# Designing a nanobody against a Weissella transcriptional regulator

The target is a transcriptional regulator from Weissella.

Target sequence: MADKLDHILSDYFTGRLDANIKASELVKQFGQAINQRHLDMWLFQSHVIGSVLQLESEQHIKTFRARYGNHDSWDDVAIEASVDKRTCQRWRDSFKNKLKNVL

Starting nanobody, numbered sequentially along the chain: QVQLQESGGGLVMTGGSLRLSCAVSGRTLVLKAVAWFRQAPGKEREFVSGMSWTGGSTYSADSVKDRFTISRDKTKNTVYLQMNSLKPEDTAVYYCAAALAFSISLIRRPDEYNYWGQGTQVTVSS

The predicted pose of the binder on its target:
Amino acid sequence: MADKLDHILSDYFTGRLDANIKASELVKQFGQAINQRHLDMWLFQSHVIGSVLQLESEQHIKTFRARYGNHDSWDDVAIEASVDKRTCQRWRDSFKNKLKNVL
Amino acid sequence: QVQLQESGGGLVMTGGSLRLSCAVSGRTLVLKAVAWFRQAPGKEREFVSGMSWTGGSTYSADSVKDRFTISRDKTKNTVYLQMNSLKPEDTAVYYCAAALAFSISLIRRPDEYNYWGQGTQVTVSS
């Protein structure tokens, strides 16, 4: 069920992506070697996800945060949004489709 | 969308102080970094001071690091630039900018910033 993009989104919304960037740059600040390819990848992911989210409604963002950040079920997400589960899944599919063209 | 609007610019005498404000609205939950840039006539836009959106570390250009302080009021979604000991060479249009990633190594680069205000003029007279 979870694909690679779902894992990236979970990292984004849980704050793990930000934590990875911060940890890597702190190590670099102390003069130690880091994996620059990973740091560049994480920064790119943050920029891309942020710019696509800026095009989403506040309702859509709250839905994705609940799903990917809090790991709420789609049933619970739909109840909170006062819409059908299928509607939430269509919002997710549209959002992921925009990201697939870039990530 | 994220919108940025600067205010607080004006005319001030050499040695004076001024505080700029940047009101941030819209999809602010996705923001990771914020900074002030400035551009004098005939010159390239240059970094002044920046910080993470969640607070913590700040970074300033060497030319202003002892005189200017960036800060943020989370309750008002407002970013400030406190400018002390102003000099004629500080005369410029000051821009607030926001980014979708925070990077210590990239915070000074204008092309890392996704959203920009319209700018506010600061003029320092002799």
């Amino acid at each position: 069920m979870a694909d690679k993009l779902d894992h990236i989104l979970s990292d984004y919304f849980t704050g793990r992506l930000d934590a990875n960037i911060k940890a890597s740059e702190l190590v670099k600040q102390f003069g130690q070697a880091i994996n620059q390819r990973h740091l560049d990848m994480w920064l790119f992911q943050s920029h891309v996800i942020g710019s696509v989210l800026q095009l989403e409604s506040e309702q859509h963002i709250k839905t994705f945060r609940a799903r990917y950040g809090n790991h709420d079920s789609w049933d619970d997400v739909a109840i909170e949004a006062s819409v059908d589960k299928r509607t939430c899944q269509r919002w997710r599919d549209s959002f992921k489709n925009k990201l697939k063209n870039v990530l | 969308q994220v919108q940025l609007q600067e205010s607080g610019g004006g005319l001030v005498m050499t040695g004076g102080s001024l505080r700029l404000s940047c009101a941030v609205s819209g999809r602010t939950l996705v923001l990771k970094a914020v900074a002030w840039f400035r551009q004098a006539p005939g010159k390239e836009r240059e970094f002044v001071s920046g910080m993470s959106w969640t607070g913590g570390s700040t970074y300033s250009a060497d030319s202003v690091k002892d005189r200017f302080t960036i800060s943020r009021d989370k309750t008002k979604n407002t970013v400030y630039l406190q400018m002390n000991s102003l000099k004629p060479e500080d005369t410029a249009v000051y821009y607030c900018a926001a980014a979708l990633a925070f990077s210590i190594s990239l915070i000074r680069r204008p092309d890392e910033y996704n959203y920009w205000g319209q700018g506010t003029q600061v003029t320092v007279s002799s």

All structures here are computed, and the effects on binding are predictions that no experiment has tested.

## Design 1

What happens when the nanobody has serine in place of Phe102 and glycine in place of Ile104?

Prediction: It ranks far lower than the starting design, which remains the baseline. In the binder's CDR3 loop, Phe102 only grazes the target, while Ile104 rests against target Glu25 and Gln29 and hydrogen-bonds to Glu25 through its backbone. The variant has no reliable pose. Lost packing or a floppier loop could be responsible.

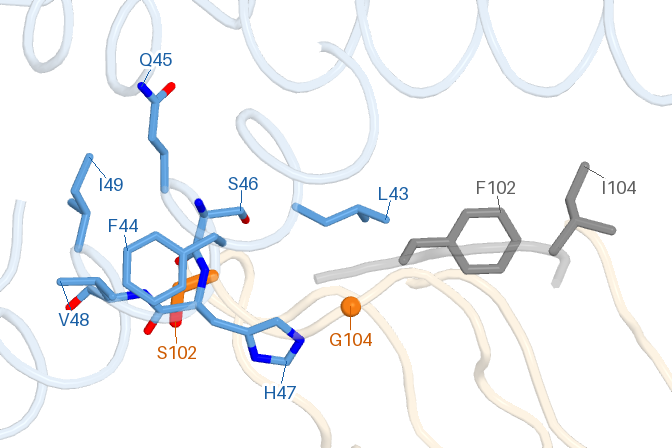
Serine in place of Phe102 and glycine in place of Ile104, overlaid on the baseline pose, with old side chains gray, new ones orange and target residues 43–49 blue. Each close-up shows one of several predicted models, with close polar atoms joined by dashes; only those that persist from model to model count as bonds in the text.

## Design 2

How does histidine in place of Val30 fare?

Prediction: The design ranks far lower. Val30, in CDR1, sits against target Leu53 and Gln54. With histidine the binder cannot be placed confidently, perhaps because a larger, polar ring fits this spot poorly.

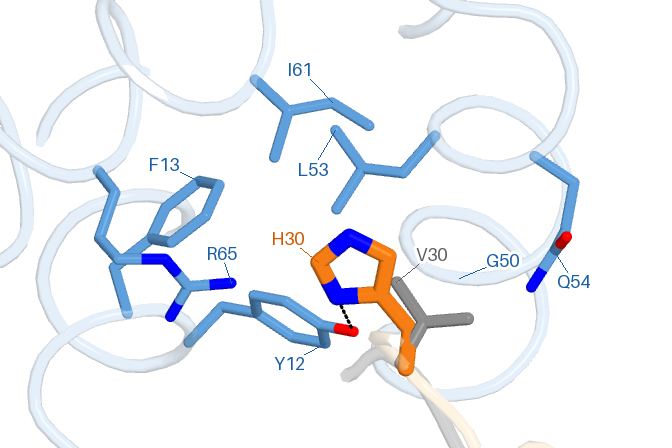
Histidine in place of Val30, with target residues including Gly50, Leu53 and Gln54.

## Design 3

What does phenylalanine in place of Leu100 do?

Prediction: This design ranks far higher and becomes the baseline. Like leucine, Phe100 in CDR3 makes a backbone hydrogen bond to target Ser46 and covers His47, Gly50 and Ser51, but it also reaches Gln54. Glycine has no side chain, so the helix probably offers a flat surface that suits a ring.

Elsewhere, binder Leu29 and Ile104 gain contacts with target Arg65 and Leu26, respectively, and binder Tyr115 gains a hydrogen bond to target Gln54.

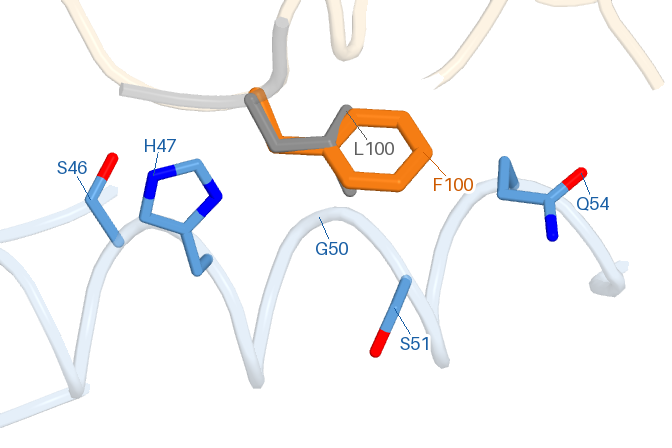
Phenylalanine in place of Leu100, with target Ser46, His47, Gly50, Ser51 and Gln54.

## Design 4

What follows from glycine in place of the binder's Ser57 and glutamate in place of Phe100?

Prediction: The pair ranks far lower. Ser57, in CDR2, only brushes target Lys22, whereas Phe100 covers the helix around target Gly50. No dependable pose emerges. Trading that ring for a charge is the likelier cause, though the mutations are not tested separately.

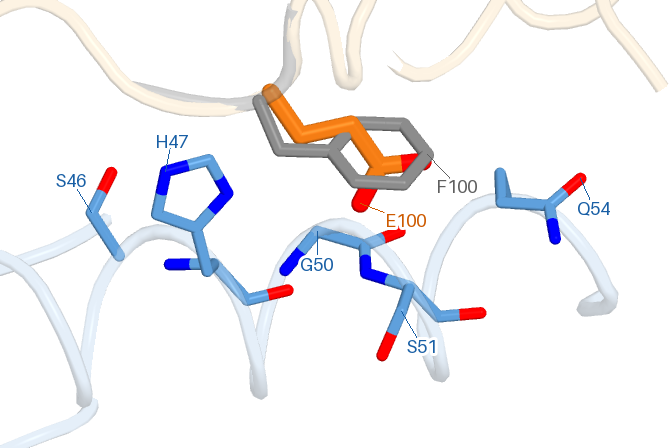
Glutamate in place of Phe100, overlaid on the baseline pose, with target His47, Gly50 and Ser51.

## Design 5

What about proline in place of Ala101 with tryptophan in place of Tyr115?

Prediction: Together they rank far lower. In the baseline's CDR3, Ala101 touches target His47 and Tyr115 hydrogen-bonds to target Gln54. The variant's placement is uncertain. Proline restricts the backbone and tryptophan lacks tyrosine's hydroxyl, so either could contribute.

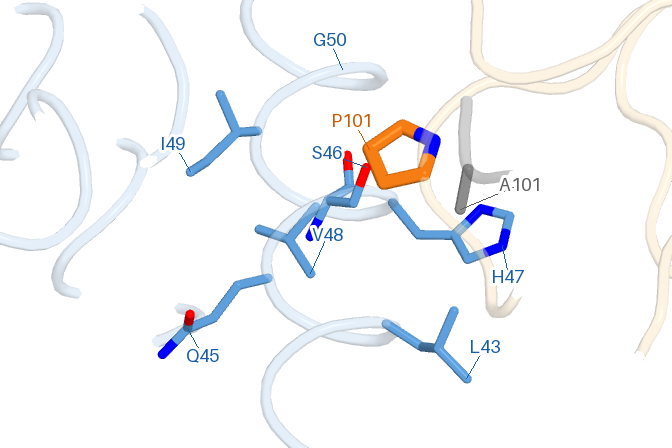
Proline in place of Ala101, overlaid on the baseline pose, with target Leu43, Ser46 and His47.

## Design 6

How does phenylalanine in place of Ser105 compare?

Prediction: It ranks higher, and Phe105 joins Phe100 in the baseline. Ser105, in CDR3, hydrogen-bonds to target Glu25 through both backbone and side chain. Phenylalanine instead lies against target Glu25, Lys28 and Gln29. These polar residues have nonpolar stretches in their side chains, and covering them may outweigh the lost bonds. Binder Leu29 and Ile104 lose their contacts with target Arg65 and Leu26.

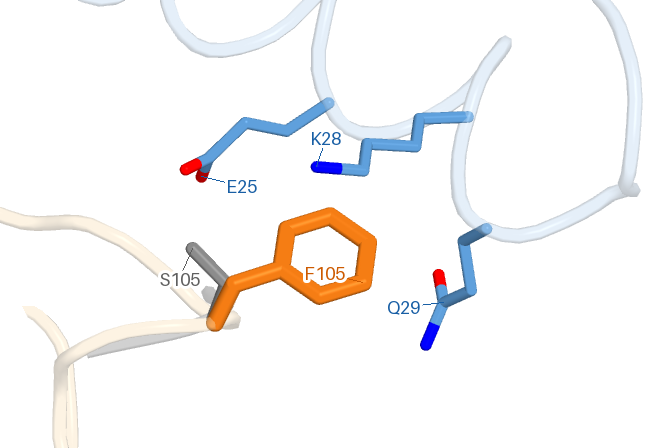
Phenylalanine in place of Ser105, with target Glu25, Lys28 and Gln29.

## Design 7

What is the effect of threonine in place of Phe100?

Prediction: The result ranks far lower. Phe100 spans the target helix from His47 to Gln54, and threonine yields no trustworthy pose. Its short, branched side chain probably cannot cover the same surface.

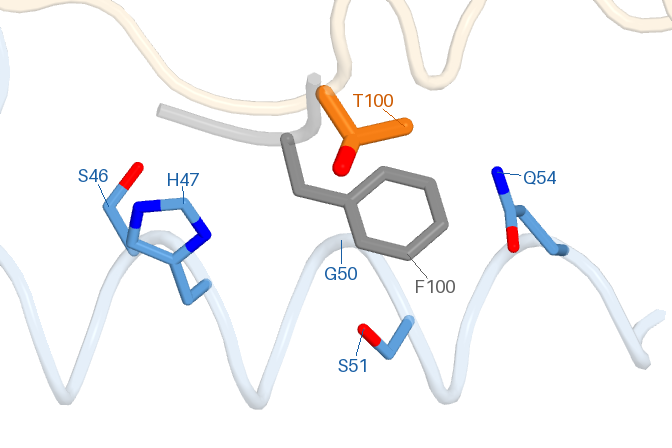
Threonine in place of Phe100, with target His47, Gly50, Ser51 and Gln54.

## Design 8

Where does alanine in place of Ile104 rank?

Prediction: Far lower than the baseline. Isoleucine nestles against target Glu25 and Gln29, while the alanine variant has no convincing pose. Alanine could in principle keep the backbone hydrogen bond to Glu25, which suggests that the larger side chain itself matters.

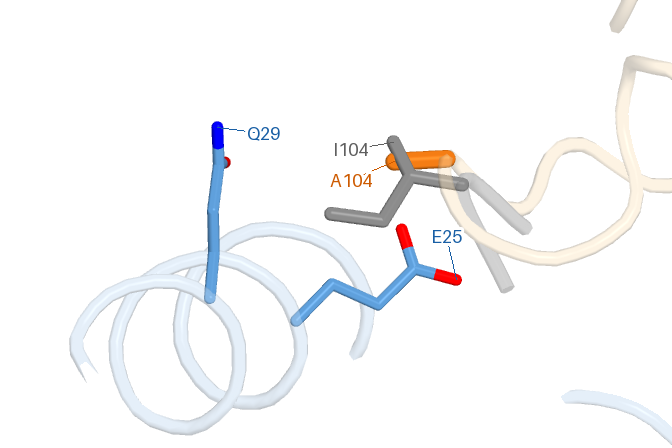
Alanine in place of Ile104, with target Glu25 and Gln29.

## Design 9

What happens with isoleucine in place of Phe100?

Prediction: The design ranks far lower. Ile100 still touches target Gly50, Ser51 and Gln54, but loses His47 and the backbone hydrogen bond to Ser46. Branching next to the backbone may keep the loop from seating as before.

Binder Gln1 also loses a backbone hydrogen bond with target Gln54, and binder Arg27 its packing against Gln54 and Glu58, although binder Ile104 regains target Leu26.

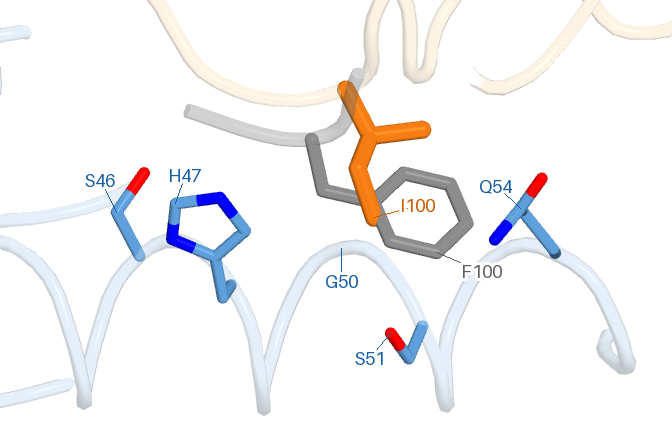
Isoleucine in place of Phe100, with target Ser46, His47, Gly50, Ser51 and Gln54.

## Design 10

How do valine in place of Ser103 and threonine in place of Ile104 fare?

Prediction: This combination ranks far lower. Ser103, in CDR3, hydrogen-bonds to target Glu25 and touches Leu43, while its neighbor Ile104 meets target Glu25 and Gln29. The new pose is unreliable. Valine removes a hydroxyl and threonine reduces nonpolar bulk, and either might explain the drop.

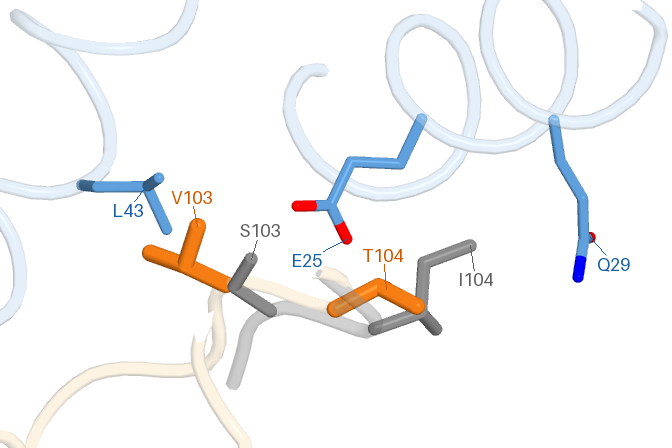
Valine in place of Ser103 and threonine in place of Ile104, overlaid on the baseline pose, with target Glu25, Gln29 and Leu43.

## Design 11

What comes of arginine in place of Lys32 with threonine in place of Phe100?

Prediction: The pair ranks far lower. Lys32, in CDR1, leans on target Tyr12 and forms a salt bridge with Asp18, and Phe100 covers the helix around target Gly50. The variant cannot be positioned with confidence. Thr100 causes a large drop alone, so this says little about arginine, which keeps the positive charge.

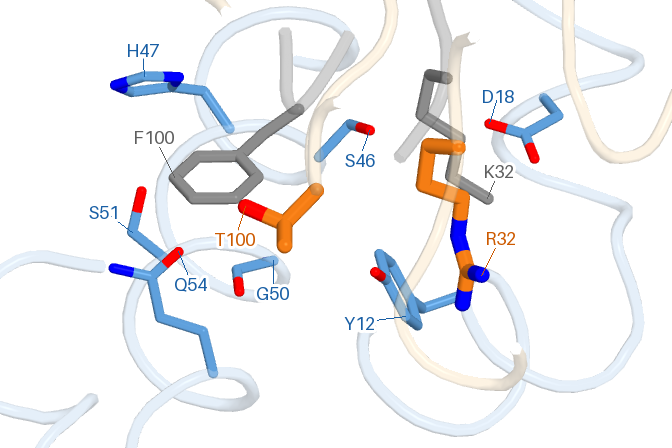
Arginine in place of Lys32 and threonine in place of Phe100, with target Tyr12, Asp18, His47 and Gly50.

## Design 12

What about leucine in place of Ala101 and histidine in place of Phe105?

Prediction: Against the baseline, this ranks far lower. Ala101 adjoins target His47, and Phe105 covers target Glu25, Lys28 and Gln29. Without a reliable new pose, crowding by leucine and poorer packing by histidine are both only possibilities.

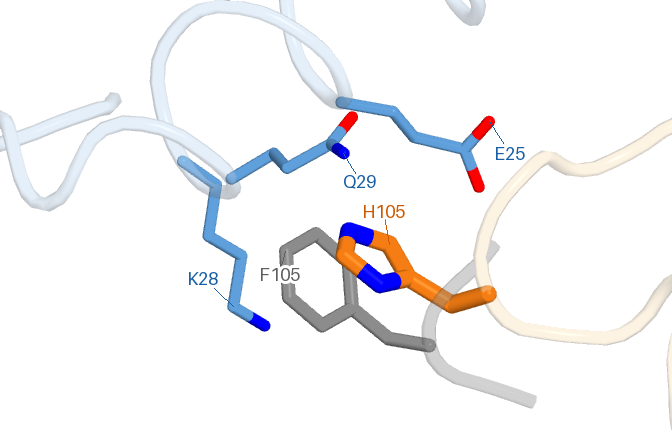
Histidine in place of Phe105, with target Glu25, Lys28 and Gln29.

## Design 13

What does valine in place of Phe100 do?

Prediction: The valine design ranks far lower. Val100 keeps the backbone hydrogen bond to target Ser46 and contact with His47 and Gly50, but no longer reaches Ser51 or Gln54. It seems too short for this surface. Target Gln54 also loses its backbone bond with binder Gln1, while gaining packing from binder Tyr115.

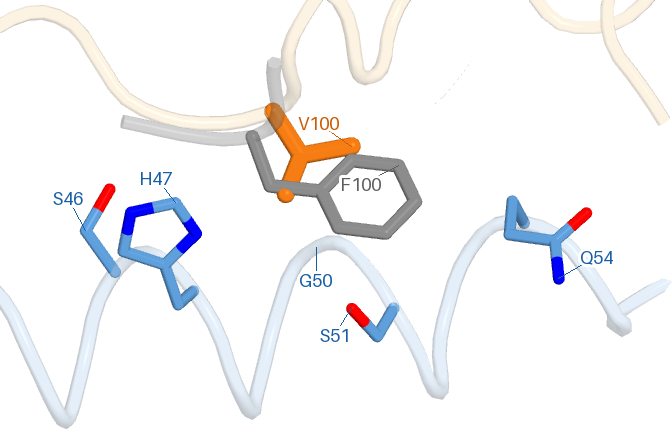
Valine in place of Phe100, with target Ser46, His47, Gly50, Ser51 and Gln54.

## Design 14

How does isoleucine in place of Arg27 compare?

Prediction: It ranks far lower. Arg27, in CDR1, lies along target Gln54, Ser57 and Glu58 and hydrogen-bonds to the backbone of Glu56. Isoleucine touches only target Gln54 and Ile61, suggesting that this acidic region prefers a long, positive hydrogen-bond donor. Binder Val30 and Ser103 also lose their packing against target Gln54 and Leu43, respectively.

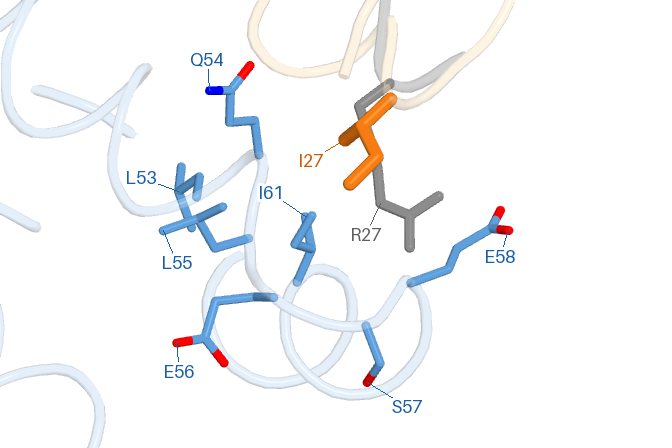
Isoleucine in place of Arg27, with target Gln54, Glu56, Ser57, Glu58 and Ile61.

## Design 15

What follows from lysine in place of Arg27 and histidine in place of Phe100?

Prediction: The design ranks higher, and both mutations enter the baseline. Lys27 keeps the positive charge and the hydrogen bond to the backbone of target Glu56, adds one to the backbone of Gln54, and touches Gln54, Glu58 and Ile61.

His100 no longer reaches target Gln54, but retains the Ser46 bond and contact with His47, Gly50 and Ser51. It adds hydrogen bonds to the side chain and backbone of Ser51. The new bonds may offset those that binder Gln1 and Tyr115 lose with target Gln54, but neither mutation can be credited alone.

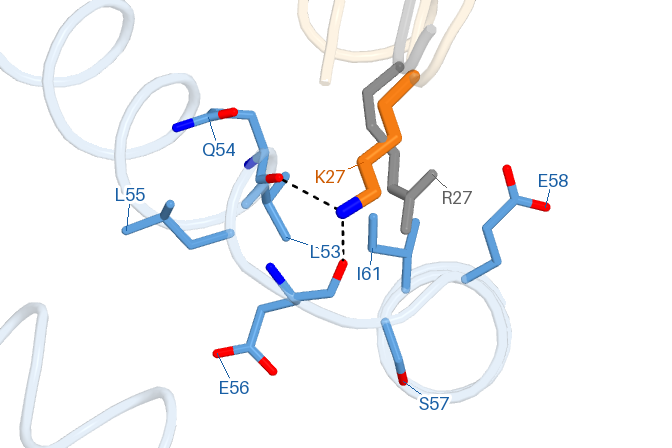
Lysine in place of Arg27, with target Gln54, Glu56, Glu58 and Ile61.

## Design 16

What is the effect of methionine in place of Ser103?

Prediction: This design ranks far lower. Serine hydrogen-bonds to target Glu25 beside Leu43. Methionine's longer side chain cannot donate that bond and may crowd the site, though the pose is too uncertain to tell.

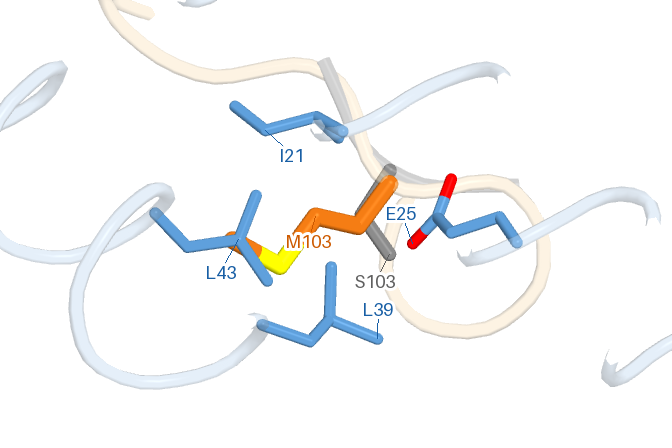
Methionine in place of Ser103, overlaid on the baseline pose, with target Ile21, Glu25, Leu39 and Leu43.

## What does this target want from a binder?

Design 15 is the best overall, with a confidently modeled interface, and ranks far higher than the start. It carries lysine in place of Arg27, histidine in place of Leu100 and phenylalanine in place of Ser105.

Final sequence: QVQLQESGGGLVMTGGSLRLSCAVSGKTLVLKAVAWFRQAPGKEREFVSGMSWTGGSTYSADSVKDRFTISRDKTKNTVYLQMNSLKPEDTAVYYCAAAHAFSIFLIRRPDEYNYWGQGTQVTVSS

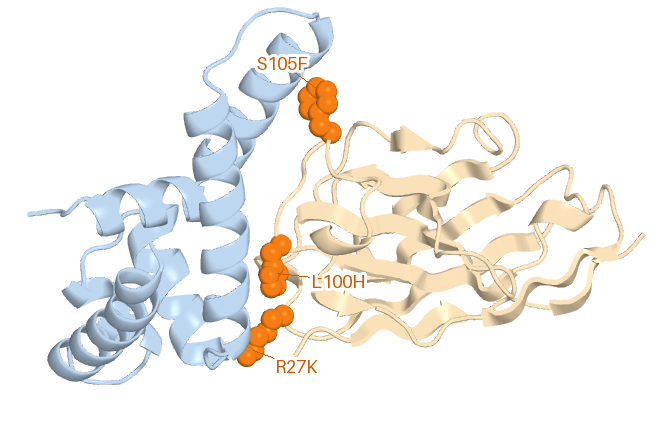
The final complex, with the target pale blue, the binder pale orange and side chains that differ from the start as orange spheres.

The predictions favor a flat ring at binder position 100, over target His47, Gly50 and Ser51: phenylalanine, or histidine when paired with Lys27. They also favor phenylalanine at 105, against target Glu25, Lys28 and Gln29, and a long, positive side chain at 27 that bonds to the target backbone.

The best design retains binder Ser103 and Ile104 at target Glu25, compact Val30 against target Leu53, Lys32 paired with target Asp18, and Ala101 and Glu112 at target His47.

The predictions argue against threonine, valine or isoleucine at 100, isoleucine at 27, histidine at 30, methionine at 103 and shrinking Ile104. Mutations that rank lower only in pairs, including those at 32, 101 and 115, remain unresolved individually.